Fitting a minibinder to DNA topoisomerase IV

A surface that mixes greasy and charged groups is awkward to bind, because a partner must cover the hydrocarbon without stranding polar atoms away from water. This site on DNA topoisomerase IV from Flavobacteriia has that mixture, with isoleucines and tyrosines spread over strands, loops and a short helix among acids, amides and an arginine. Variants of a 91-residue helical minibinder were ranked against it, each made from the running best and compared with it. All structures and outcomes here were predicted computationally, and none was tested in the lab.

The target sequence, possibly a single domain: MKNIILLSLLLLALFSCKNNEPDPDRFKSGTFEIPAGKGYEKTIIIRKDSLQIEKYEDRIDTLSISWKNNFNYTLKMLHPKTAIDEDPIHIKITSIKDNSYEFEAVIGNSNYVQKGEITKKSN

The starting binder: SKELAEETVEKLDELAQRIPPTAWPIQKLIVYAIQDMEQIAAGDEENAEELINHAQEYLKQAKEEAKGSPHAKEIVEKAQELIQKVKENFL

Co-folded model of the target and the binder:
């Protein structure tokens, strides 16, 4: 009887440790950066509700963000001014760390794939 | 020539990777200029002048979108130089 109770308590402890997994929704809101690199400046990104505000140097853009699932989302200019502005960007998250992710980006129906990394800075 | 268009696609790709891959209109316009060069590289030399002029129009728009973004403006200007070399080879 005592050994069964000890085993049950050990199993409960193991399940409690698994409850500390990172929030899978942590990238859907907050403040983020695409870090500066060779020949370009950092991008500041703010996500709130269904909006993404991007700042690159003096340029500020407001986009809608729509999550298909935890690893795929689509960006669109909120107020497009041209036909080119209407083309969406499709993002696939390819690698996740605690506070950052790597991604692939495709514009509209093009075959052109860009890769990048985004780091979460604050909630 | 076809070879120059292929080389230009590779160089434009390197430049495009230096602009953040979000809904930034500059990135879209560079990608569309790359598509025009890819069509020349695939053998559409009959339409090469039209494709070159179309790519130049995209990059002119990209330069306008790059106002206030000096690093992006420099990237667009380099892309414009690459397309100008292609144009000179076909004229």

The first design carried V31A in the binder's second helix, where valine rested against the target's Ile107 and Tyr112. Predicted binding was about the same, so the start remained the running best. Alanine still reached both residues, which may explain why trimming the side chain cost so little.

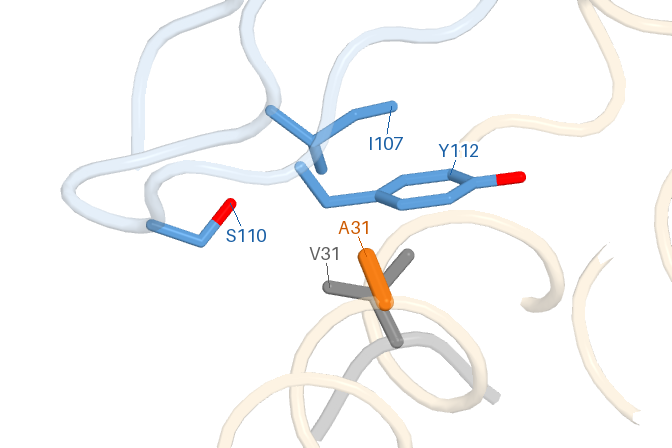
V31A beside target Ile107, Ser110 and Tyr112, with the old side chain in gray, the new one in orange and target residues in blue. The close-ups each come from a single predicted structure, whose polar contacts are dashed; a bond that most other predictions lack is treated as absent in the text.

The next design combined P20S, Y58L and S69Y. The binder's loop residues Pro20 and Ser69 both touched target Tyr56, while Tyr58, in its third helix, leaned on target Ile84. The trio was predicted to bind more tightly and became the running best. Ser20 lay against the target's Tyr40 and Tyr56 and hydrogen-bonded to Thr43. Tyr69 spread across the target's Tyr56, Glu57 and Arg59, with hydrogen bonds to Arg59 and Asp61, whereas Leu58 only grazed Ile84. Fuller contact from the loops may have helped, but the credit could not be assigned to any one mutation.

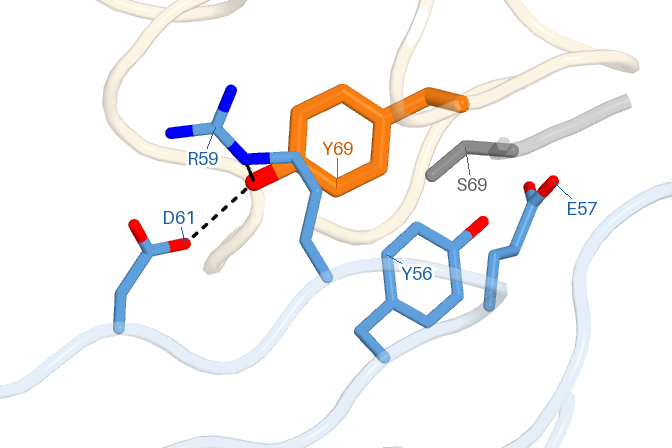
S69Y with target Tyr56, Glu57, Arg59 and Asp61.

Q61E put an acid in the third helix, where glutamine had brushed the target's Thr82 and Ile84. The prediction hardly moved, and the mutation was dropped. Glutamate kept only a faint touch on Thr82, so the position was probably too peripheral for its charge to matter.

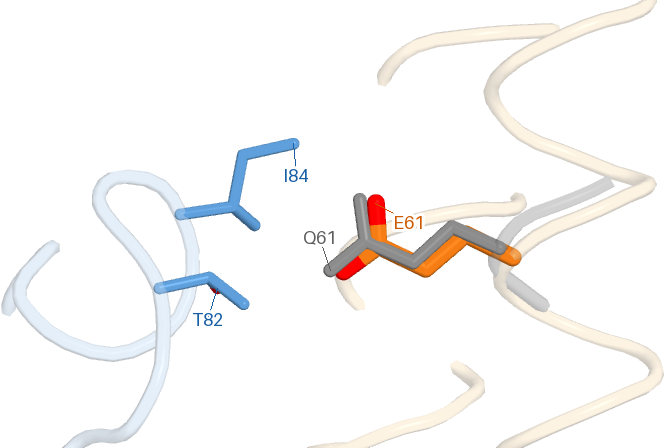
Q61E near target Thr82 and Ile84.

P21S replaced a loop proline that sat against target Tyr40. This design was predicted to bind about as tightly as the running best, which kept its proline. Serine preserved the Tyr40 contact. The neighboring Ser20 lost its hold on the target while binder His71 gained a hydrogen bond to target Glu41, changes that may have offset each other.

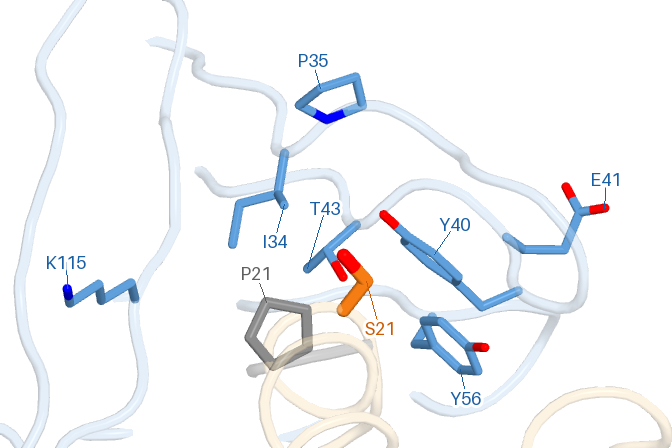
P21S among target residues including Tyr40, Glu41, Thr43 and Tyr56.

In the second helix, Y32H changed a tyrosine that touched the target's Ile84, Asp87, Ile107 and Ser110 and hydrogen-bonded to Asp87. Tighter binding was predicted, and histidine was carried forward. It retained just the Ile84 contact and the bond to Asp87, while binder Gln17 gained a hydrogen bond to the backbone of target Val113. A smaller ring that could still reach the acid may have let the binder settle more comfortably.

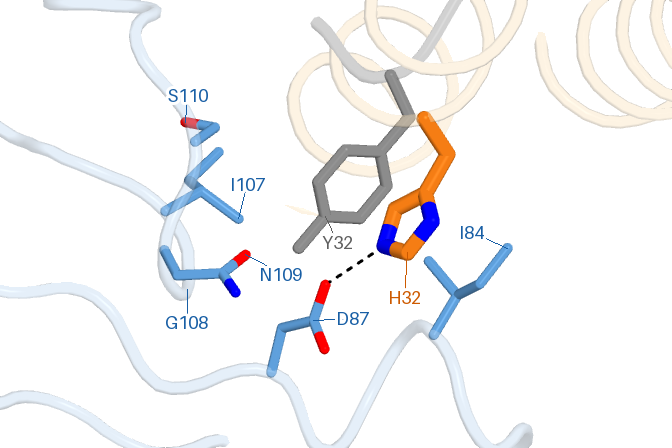
Y32H with target Ile84, Asp87 and the stretch from Ile107 to Ser110.

Farther along that helix, E38L swapped a glutamate that skimmed target Asn111 for a hydrophobic residue. The design was predicted to bind far more weakly and was set aside. Leucine made the same glancing contact, and elsewhere some hydrogen bonds returned as the new one from binder Gln17 disappeared. These shifts did not explain so large a drop. Losing a charged, water-friendly group at the rim is one possible cause.

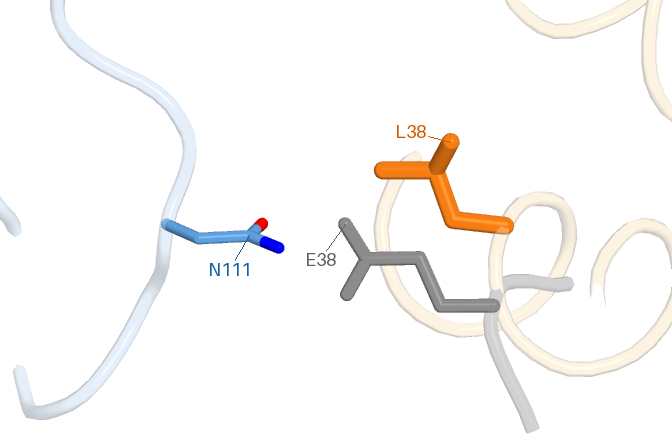
E38L next to target Asn111.

D13E lengthened an acidic side chain in the first helix that lay against target Tyr112. With it, the binder was predicted to bind more tightly, giving a new running best. Glu13 stayed on Tyr112, and binder Gln17 now met that tyrosine too, hydrogen-bonding to it through its own backbone. Across the interface, binder Pro25 took over from Tyr69 in touching target Arg59. The extra methylene may have seated the first helix better around the target's ring.

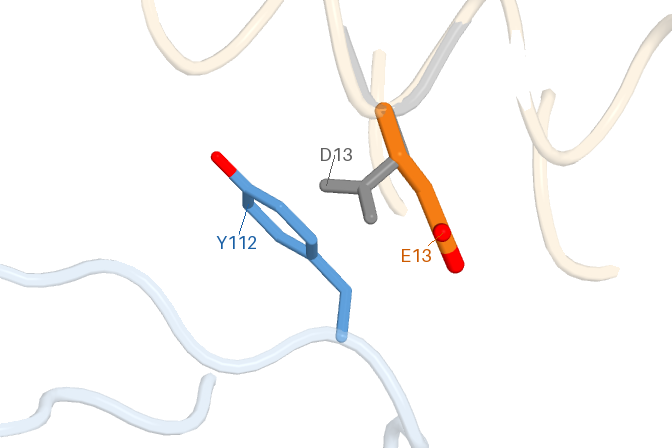
D13E beside target Tyr112.

I19R, E38A and L58A arrived together. The old residues made only light contact, Ile19 with the target's Tyr40 and Gln114, Glu38 with its Asn111 and Leu58 with its Ile84. Predicted binding became much weaker, and none was kept. Arg19 settled against Tyr40, neither alanine held a steady contact, and the binder's Ala16 and Gln17 came away from target Tyr112. Removing Glu38 was a plausible cause given the E38L result, though either of the other mutations could have contributed.

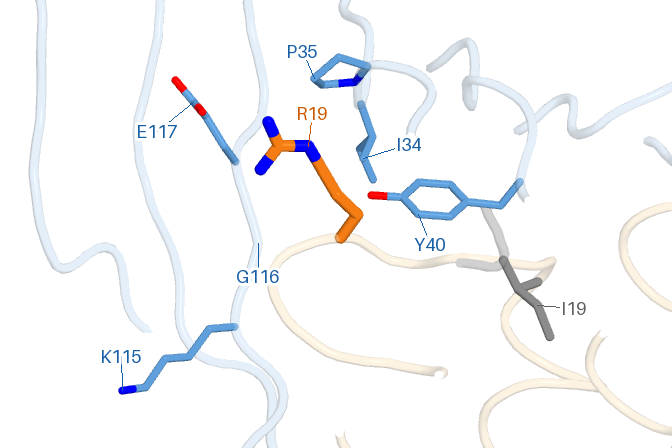
I19R, with the old binder laid onto the new pose, near target residues including Ile34, Tyr40 and Lys115.

Q35K introduced a positive charge in the second helix, where glutamine hydrogen-bonded to target Asn109. It made no real difference to predicted binding and was not adopted. Lysine bonded to the same partner, apparently an even trade.

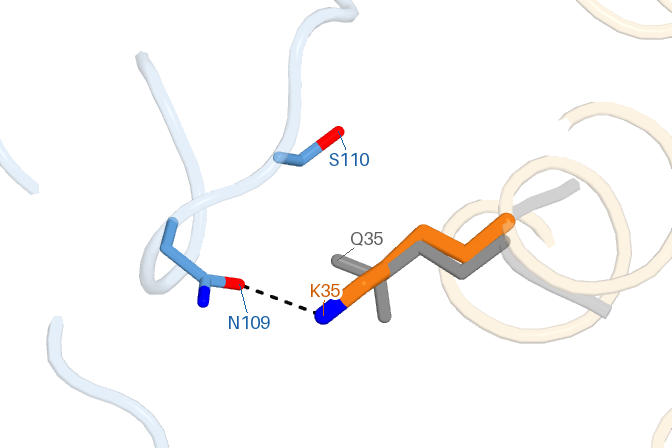
Q35K with target Asn109 and Ser110.

Q35H replaced that same glutamine, the partner of target Asn109, with a ring. Again the prediction was level with the running best, and glutamine stayed. Histidine had no consistent contact with the target, suggesting that the bond to Asn109 was worth little. An exposed hydrogen bond often just replaces one made with water.

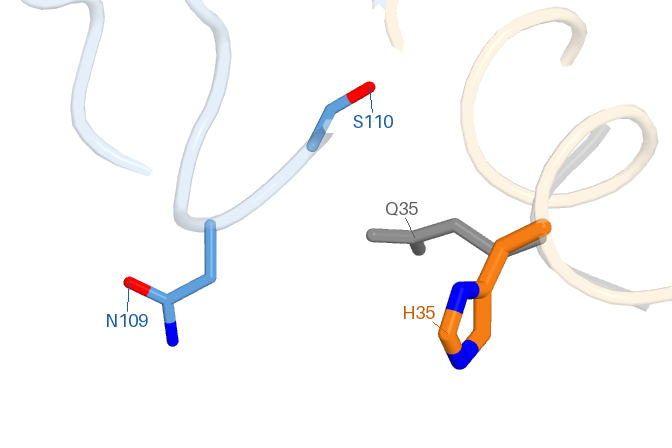
Q35H with target Asn109 and Ser110.

H32N shortened the residue that touched target Ile84 and hydrogen-bonded to target Asp87. This variant was predicted to bind more weakly, so histidine was retained. Asparagine still met Ile84 but lost the bond to Asp87. Since tyrosine had also made that bond, histidine's advantage seemed to lie in combining enough reach with modest bulk.

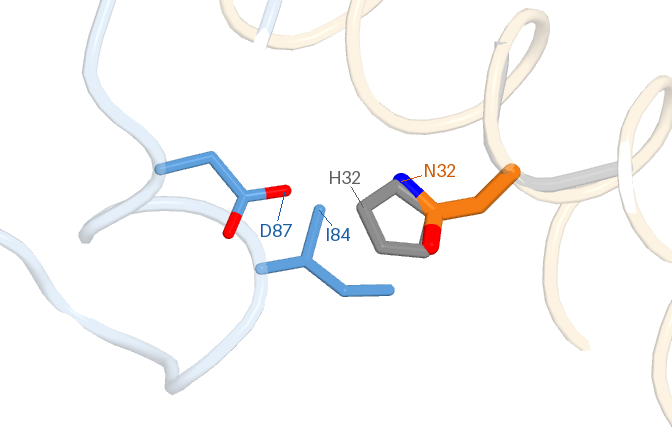
H32N beside target Ile84 and Asp87.

Y69L removed a loop aromatic that by now rested on the target's Tyr56 and Glu57. Modelled binding held steady, leaving the running best unchanged. Leucine covered both residues and reached target Arg59 as well, so neither the ring nor its hydroxyl appeared essential at this stage.

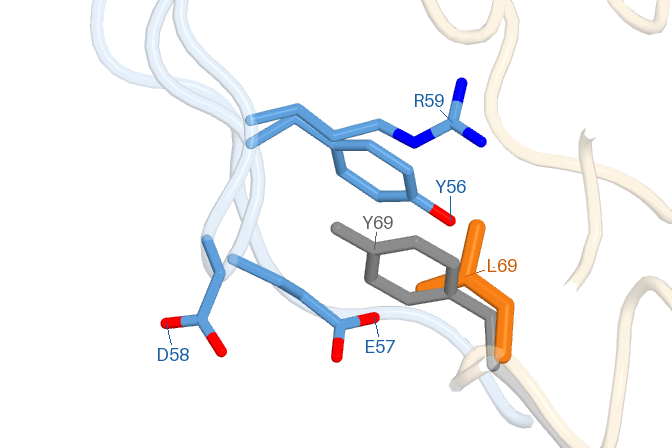
Y69L along target Tyr56, Glu57, Asp58 and Arg59.

A23L enlarged a loop alanine that had no stable contact with the target. The resulting design was predicted to bind more tightly and took over as the running best. Leucine reached target Tyr56 while the other contacts stayed as they were. The likely gain came from burying hydrocarbon against an aromatic ring that alanine was too short to hold consistently.

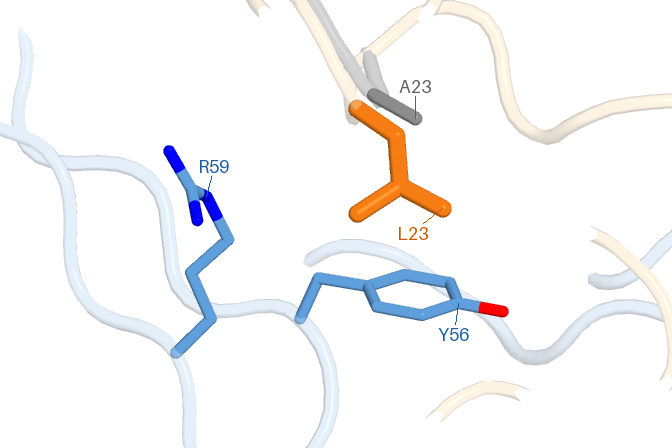
A23L near target Tyr56 and Arg59.

Q27L altered a second-helix glutamine in marginal contact with the target's Ile107, Tyr112 and Gln114. Predicted affinity was essentially unchanged, and the mutation was left behind. Leucine pressed against Gln114, which gained a hydrogen bond to the backbone of binder Ile19 but lost one to binder Gln17. The exchange may simply have balanced out.

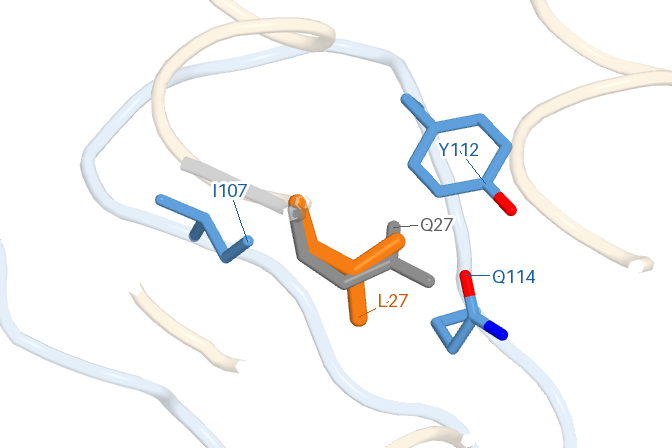
Q27L with target Ile107, Tyr112 and Gln114.

Another design joined A16Y, T22S and Q27Y. In the binder's first helix, Ala16 touched target Tyr112. Its loop residue Thr22 hydrogen-bonded to target Thr43 and met target Glu54, while Gln27 grazed the target's Ile107, Tyr112 and Gln114. The combination was predicted to bind far more weakly and was discarded. Both tyrosines made extensive contact, including hydrogen bonds to the target backbone, and Ser22 kept Thr43 but lost Glu54. Meanwhile binder Gln17 lost its bonds to Tyr112 and Gln114, and binder Trp24 left Ile107. The large rings may have displaced better interactions, although no mutation could be blamed alone.

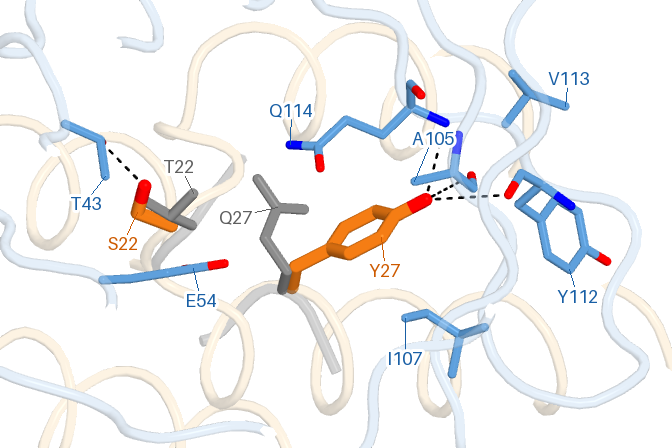
T22S and Q27Y with target residues including Thr43, Glu54, Ile107, Tyr112 and Gln114.

A16K placed a long, charged side chain where alanine met target Tyr112. Weaker binding was predicted, and alanine stayed. Lysine still touched the tyrosine, but binder Gln17 again lost its bonds to target Tyr112 and Gln114, and binder Val31 slipped off Tyr112. Both larger residues tried at position 16 came with the same broken bonds, which suggested that space there was limited.

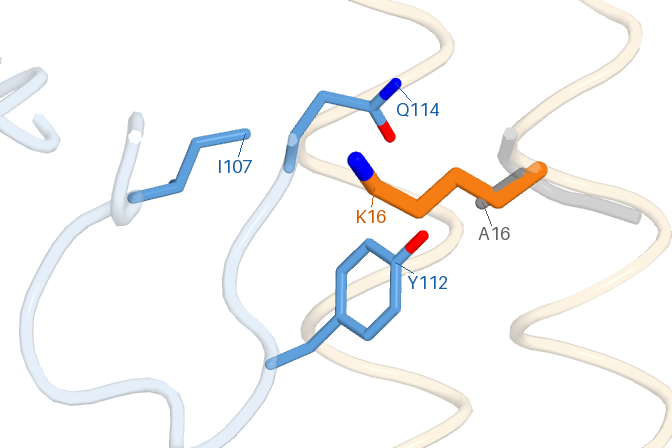
A16K beside target Ile107, Tyr112 and Gln114.

The best design overall carried D13E, P20S, A23L, Y32H, Y58L and S69Y. It was predicted to bind far more tightly than the start, with a confidently modelled interface.

Its sequence: SKELAEETVEKLEELAQRISPTLWPIQKLIVHAIQDMEQIAAGDEENAEELINHAQELLKQAKEEAKGYPHAKEIVEKAQELIQKVKENFL

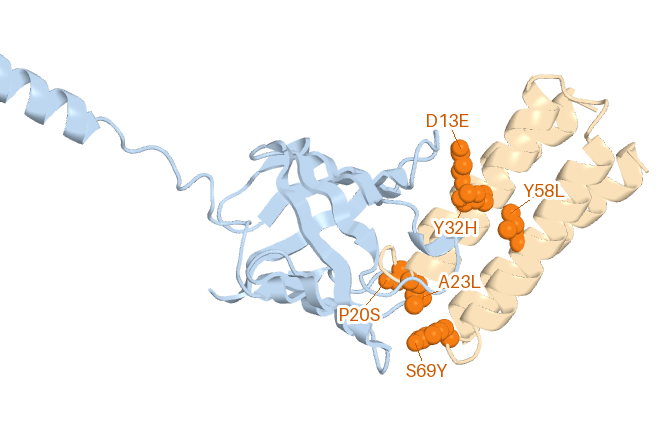
The whole final complex, with the target in pale blue, the binder in pale orange and side chains that differ from the start as orange spheres.

The predictions favored a binder that covered the target's tyrosines without crowding them. Around target Tyr112, that meant glutamate over aspartate at binder position 13, a small residue at 16, and Gln17 free to hydrogen-bond. Target Tyr56 favored leucine over alanine at binder position 23, with Ser20 alongside and either tyrosine or leucine at 69.

In the binder's second helix, the preferred residue at 32 was histidine, a compact ring able to touch target Ile84 and bond to Asp87. Binder Trp24 and Lys28 lay over the target's Ile89 and Ile107 while pairing with its Glu54 and Asp85, respectively, though neither was varied. Binder positions 21, 27, 31, 35 and 61 tolerated the single substitutions tried. The predictions argued against replacing Glu38, despite its slight contact, and against adding bulk near target Tyr112 at the expense of the hydrogen bonds already there.